# Covering an acidic pocket and a helical face on a response regulator

The surface at stake has two characters. On one side, loops bring several aspartates together beside a lysine. On the other, helices offer a mixed face of leucine, threonine, glutamine and tyrosine. The target is a DNA-binding response regulator from Sphingobacteriales bacterium UPWRP_1, and the binder is an antibody Fv, a paired heavy (H:) and light (L:) variable domain. Response regulators are the output half of bacterial two-component signalling.

Target sequence: MTRDEITCFIADDHVLLCQSIGQVLEIKSNHLVRFTGYATTESDLIQYLKGNKPSVLLLDISIPGKTGLTLLTEIKAAYPNLKVIMLTMHNNQQYLNYCLSQGAKGYVLKNSGVETLIAAIKKVYYGETFIDPSLTQPKLTIAEQDKKDRLKNSYNLTSQEAEVLILIAQGKTNKEISRMLFRSEHTIKTHRRNLKAKLKVRSTADLVRLVVE

Starting design: VH: DVQLQESGPSLVKPSQTLSLTCSVTGDSISSDSWSWIRKFPGNRLEYMGYVHYSGKTYYNPSLKSRISITRDTSKNQYYLDLNSVTTEDTATYYCANRLLDYWGQGTLVTVSA VL: DIVLTQSPATLSVTPGNSVSLSCRASQSLKGILHWYQQKSHESPRLLIKFVSLLMSGIPSRFSGSGSGTDFTLSINSVETEDFGMYFCQQSKNYPYTFGGGTKLEIK

Numbering runs sequentially along each chain, so it does not follow antibody conventions. Residues with an H: or L: prefix belong to the binder; those without belong to the target. Both the structures and the verdicts on them come from computer prediction, not from laboratory measurement.

In the starting model, the heavy chain covers the loops. H:Tyr53 and its CDR-H2 neighbours reach Asp12, Asp13 and Asp60, while H:Arg98 in CDR-H3 holds the loop from Ser62 to Gly65. The light chain covers the helices, with L:Phe50 set among Leu69, Gln94, Tyr95 and Tyr98. Each candidate below changes one or two residues of the working design, meaning the best design so far.

## H:S31N with L:S91P

This candidate paired H:S31N in CDR-H1 with L:S91P in CDR-L3, and the modelled interface deteriorated sharply. The working design stayed as it was. H:Ser31 had only grazed Met89, and L:Ser91 had only grazed Thr67 and Thr70, so little direct contact was at risk. With both substitutions present, the model no longer settled on a reliable arrangement. The contacts do not explain the drop, and the pair cannot be separated.

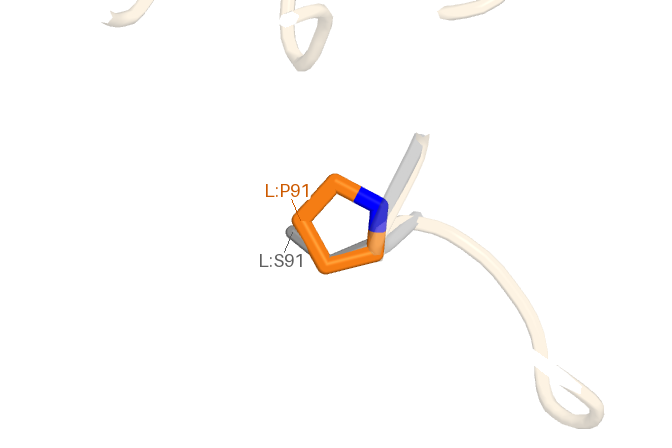
Close-up of L:S91P, with the old side chain gray and the new one orange; no target residue, which would be blue, lies close enough to be drawn. Throughout, dashed lines are the polar contacts of just the one model drawn; the discussion ignores those that don't recur across predictions.

## H:L99F

The substitution H:L99F, in CDR-H3, had a predicted effect close to neutral, and the working design was kept. H:Leu99 packed against Tyr95. H:Phe99 turned to Thr67 and His90 instead. One likely reading is that a hydrophobic side chain is what matters here, since one set of packing contacts was traded for another at little cost.

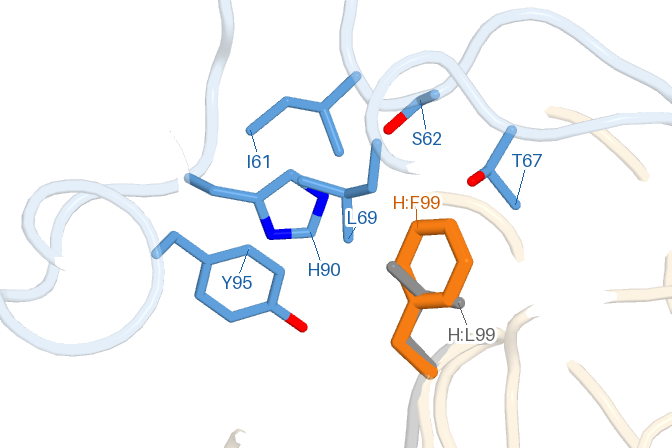
Close-up of H:L99F near Thr67, His90 and Tyr95.

## L:I32L

In CDR-L1, L:I32L was computed to be favorable, and the candidate became the new working design. L:Ile32 packed on Leu69, Thr70 and Tyr98, and L:Leu32 packs on the same three residues. Nearby, L:Lys92 lost its packing on Thr70. The two side chains are equal in size and both hydrophobic, so the gain may come from a better fit of the leucine shape, though the contact list itself does not show why.

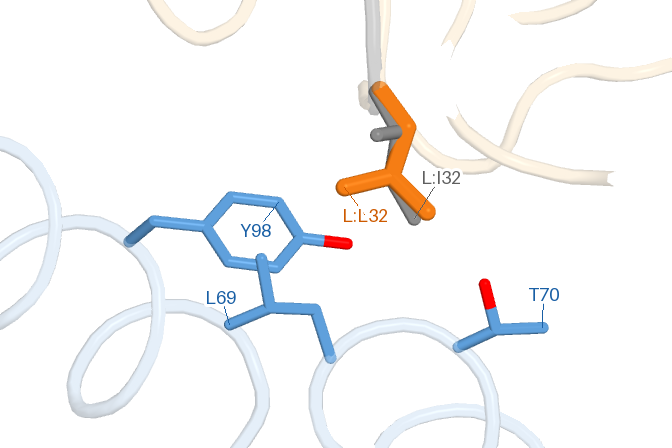
Close-up of L:I32L against Leu69, Thr70 and Tyr98.

## H:Y53N with L:F50I

Here H:Y53N in CDR-H2 was combined with L:F50I in CDR-L2, and together they were predicted to destabilize the complex strongly. The working design was unchanged. H:Tyr53 had hydrogen-bonded to Asp12 and Asp60 and packed on Ser62, while L:Phe50 had packed on Leu69, Gln94, Tyr95 and Tyr98. The new model gave no trustworthy placement for either replacement. Both substitutions shrink a large aromatic residue, which may have cost contact on both sides of the interface, but this candidate cannot say which loss mattered more.

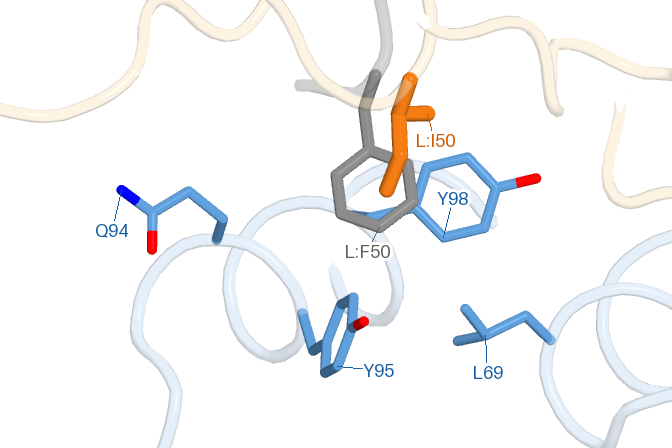
Close-up of L:F50I beside Leu69, Gln94, Tyr95 and Tyr98.

## H:R98F

For H:R98F, in CDR-H3, the predicted effect was strongly negative, so the working design carried on without it. The side chain of H:Arg98 had hydrogen-bonded to the backbone of Ser62, Ile63 and Gly65. With phenylalanine in its place, the predicted complex lost its definition. The probable reason is simple: a phenylalanine side chain cannot form those hydrogen bonds.

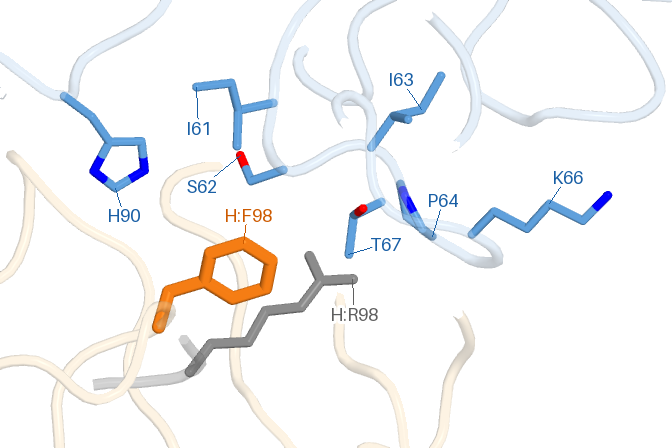
Close-up of H:R98F at the loop containing Ser62, Ile63 and Pro64.

## L:K30Y

The single change L:K30Y, in CDR-L1, was computed to be very unfavorable, and the working design stood. L:Lys30 had packed on Thr73 and made a backbone hydrogen bond to Tyr98. In the new model the antibody sits differently on the target: L:Tyr30 packs on Phe9 and Tyr48, bonds to the backbone of Tyr48, and shares a backbone-to-backbone hydrogen bond with Tyr38. The residue found plenty of partners, but away from the original site. The contacts do not reveal what drove the move.

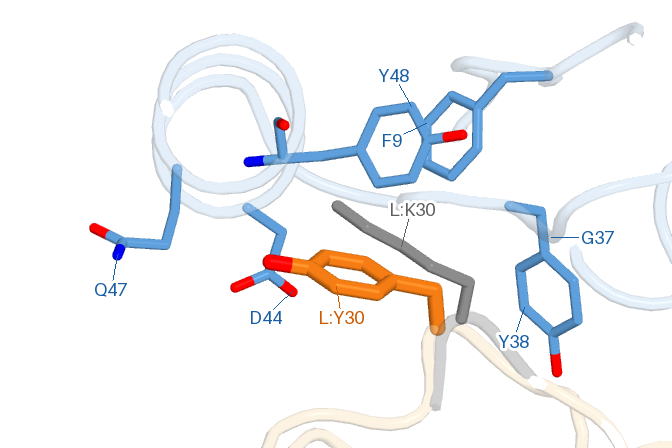
Close-up of L:K30Y in its shifted pose, near Phe9, Tyr38 and Tyr48.

## L:F50Y with L:S56N

Two CDR-L2 substitutions, L:F50Y and L:S56N, were made together, and the modelled interface became much worse. The working design did not change. L:Phe50 still had its four packing partners, Leu69, Gln94, Tyr95 and Tyr98, whereas L:Ser56 only brushed Gln94. Neither new residue could be placed with confidence. Tyrosine keeps the aromatic ring but adds a polar hydroxyl, which may sit poorly beside Leu69; the accompanying L:S56N leaves that unproven.

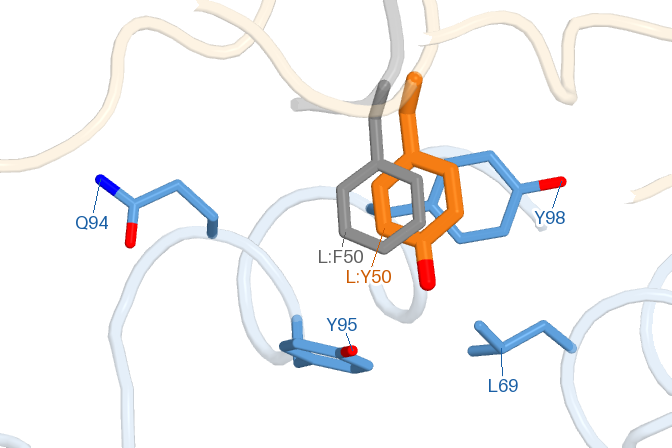
Close-up of L:F50Y among Leu69, Gln94, Tyr95 and Tyr98.

## H:K56R with L:L32A

This candidate joined H:K56R in CDR-H2 to L:L32A in CDR-L1, and was predicted to destabilize the complex by a wide margin. The working design remained in place. H:Arg56 kept the salt bridge to Asp13 and also packed on it, and H:Tyr58 gained a hydrogen bond to Asp13. L:Ala32, however, kept only a faint touch on Thr70, where L:Leu32 had packed on Leu69, Thr70 and Tyr98. L:Lys30 also lost both of its contacts, with Thr73 and Tyr98. Alanine is probably too small to fill the space, though the pairing prevents a firm verdict.

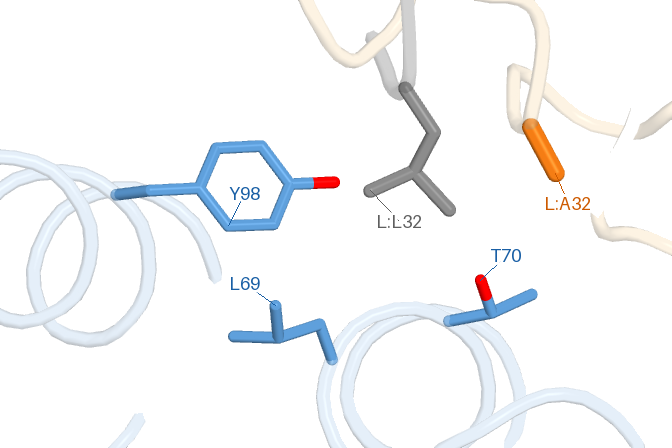
Close-up of L:L32A facing Leu69, Thr70 and Tyr98.

## L:K49R

At a framework position bordering the site, L:K49R was computed to be highly unfavorable, and the working design was retained. L:Lys49 had packed on Gln94 and Tyr95. L:Arg49 still packed on Gln94 and exchanged its packing on Tyr95 for a hydrogen bond, while L:Lys30 lost its packing on Thr73. The charge was preserved and the local contacts look respectable, so they do not account for so large a penalty.

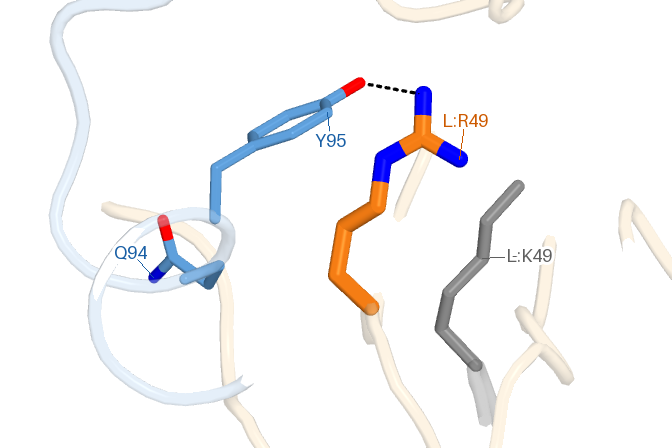
Close-up of L:K49R with Gln94 and Tyr95.

## L:K92Y

In CDR-L3, L:K92Y improved the modelled interface, and it was carried forward into the working design. L:Lys92 had contributed a backbone hydrogen bond to Thr70. L:Tyr92 keeps that bond, packs on Thr70 and adds a hydrogen bond to Glu74. Tyrosine suits this spot, it seems, because it can offer both a ring for packing and a hydroxyl for bonding.

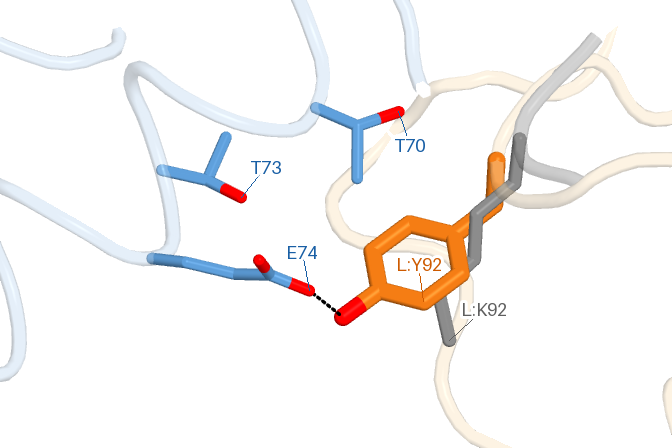
Close-up of L:K92Y near Thr70, Thr73 and Glu74.

## H:Y53R with L:L53F

H:Y53R in CDR-H2 and L:L53F in CDR-L2 were introduced together, and the pair was predicted to stabilize the complex; both joined the working design. H:Tyr53 had hydrogen-bonded to Asp60 and Lys110. H:Arg53 forms salt bridges with Asp12, Asp13 and Asp60, at the price of sitting near the like charge of Lys110. L:Leu53 had packed on Gln94 alone, while L:Phe53 also reaches Asn97 and Tyr98. There were losses: H:His52 and H:Ser54 gave up hydrogen bonds to Asp13, and H:Tyr50 gave up one to the backbone of Gly65. A positive charge among aspartates and a larger hydrophobic surface plausibly outweighed them, but the shares cannot be divided.

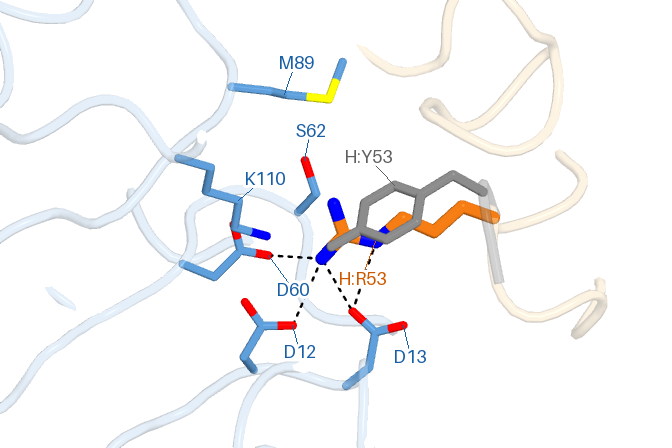
Close-up of H:Y53R among Asp12, Asp13, Asp60 and Lys110.

## H:R98K with L:Y92W

With H:R98K and L:Y92W, one in each CDR3, the predicted effect was negative, and the working design was left alone. H:Arg98 had been hydrogen-bonded to the backbone of Ile63 and Gly65; H:Lys98 merely came near Gly65 and Thr67. L:Trp92 kept the backbone hydrogen bond to Thr70 and its packing there, and added packing on Thr73, but lost the hydrogen bond to Glu74. Lost hydrogen bonds on both chains may explain the decline, with no way to apportion it.

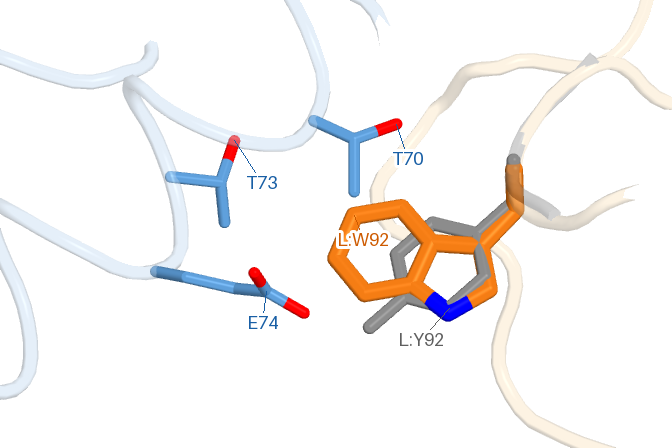
Close-up of L:Y92W near Thr70, Thr73 and Glu74.

## L:L54F

The CDR-L2 substitution L:L54F left the prediction essentially level, so the working design was not replaced. L:Leu54 contacted Gln94 through a backbone hydrogen bond, and L:Phe54 does the same. Elsewhere, H:Tyr50 gained a hydrogen bond to the backbone of Gly65. Because the contact at this position comes from the backbone, the identity of the side chain may matter little.

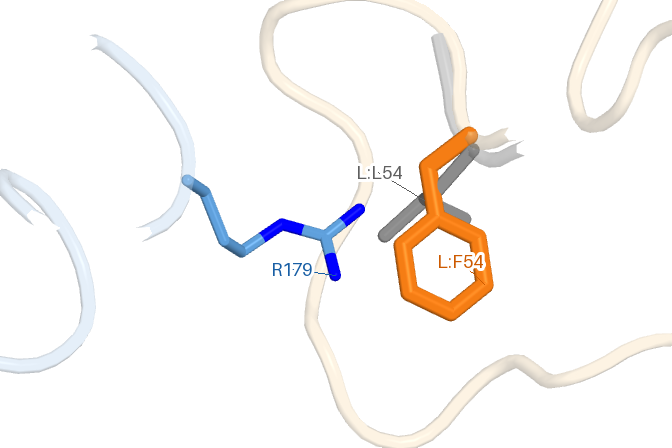
Close-up of L:L54F, with Arg179 the only target residue drawn.

## L:F50L

L:F50L, again in CDR-L2 and this time made alone, was computed to be strongly unfavorable, and the working design was kept. L:Leu50 still packed on Gln94, Tyr95 and Tyr98 but lost Leu69. Around it, L:Phe53 lost its packing on Tyr98, L:Leu54 its hydrogen bond to Gln94, and H:Asp101 its packing on Tyr95. H:Arg98 gained a bond to the backbone of Ser62, evidently not enough to compensate. Leucine is hydrophobic but smaller and not aromatic, which probably leaves this pocket underfilled.

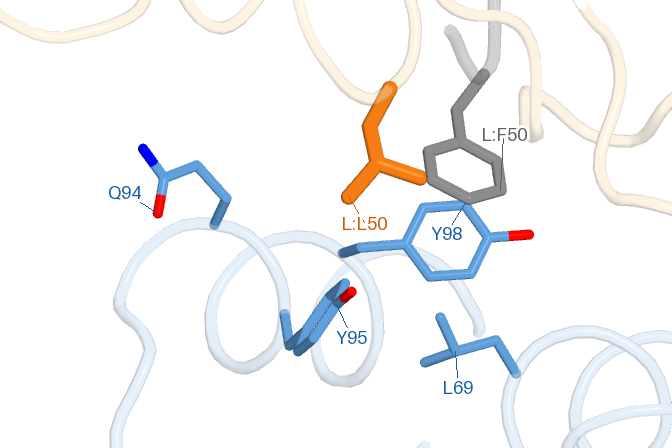
Close-up of L:F50L with Leu69, Gln94, Tyr95 and Tyr98.

## The design after the last trial

The best design overall is the one that took up H:Y53R and L:L53F, on top of L:I32L and L:K92Y. It is predicted to be far better than the starting design, with a confidently modelled interface. Whether it binds in reality is unknown.

Final design: VH: DVQLQESGPSLVKPSQTLSLTCSVTGDSISSDSWSWIRKFPGNRLEYMGYVHRSGKTYYNPSLKSRISITRDTSKNQYYLDLNSVTTEDTATYYCANRLLDYWGQGTLVTVSA VL: DIVLTQSPATLSVTPGNSVSLSCRASQSLKGLLHWYQQKSHESPRLLIKFVSFLMSGIPSRFSGSGSGTDFTLSINSVETEDFGMYFCQQSYNYPYTFGGGTKLEIK

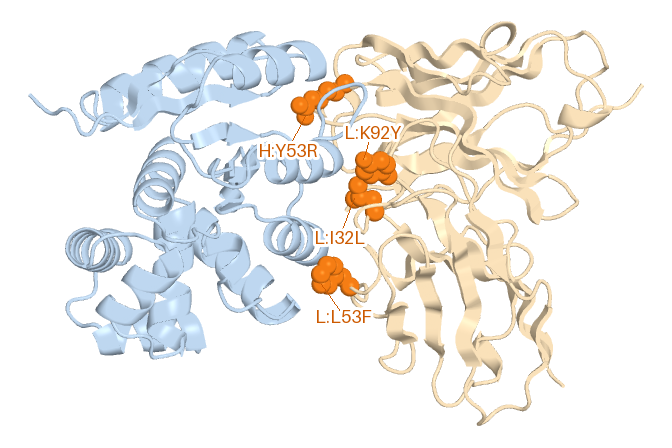
The whole final complex, with the target pale blue, the binder pale orange, and the side chains that differ from the start shown as orange spheres.

## What this target wants from a binder

On the loop side, the predictions favor positive charge facing Asp12, Asp13 and Asp60. Arginine at H:53 does this in the final model, though it was tested only alongside L:L53F. At H:98 they favor arginine, whose side chain bonds to the loop backbone. Phenylalanine alone failed badly there, and lysine fared worse in a paired test. H:99 appears more forgiving, accepting either leucine or phenylalanine.

On the helical side, L:50 looks like the anchor, and it calls for phenylalanine. Leucine alone was heavily penalized, and isoleucine and tyrosine each appeared in pairs that did poorly. L:32 favors leucine over isoleucine, and alanine is a doubtful choice. L:92 favors tyrosine over lysine, with the bond to Glu74 a likely reason; tryptophan's case is blurred by its partner. Phenylalanine at L:53 is promising but was never isolated.

The predictions also advise leaving L:Lys30 and L:Lys49 alone, even though the contacts do not fully say why. L:54 tolerates a change from leucine to phenylalanine. The broad lesson is to match charge to the aspartates, fill the helical face with well-sized hydrophobic and aromatic side chains, and avoid trimming either. A residue that makes new contacts is not necessarily a better one.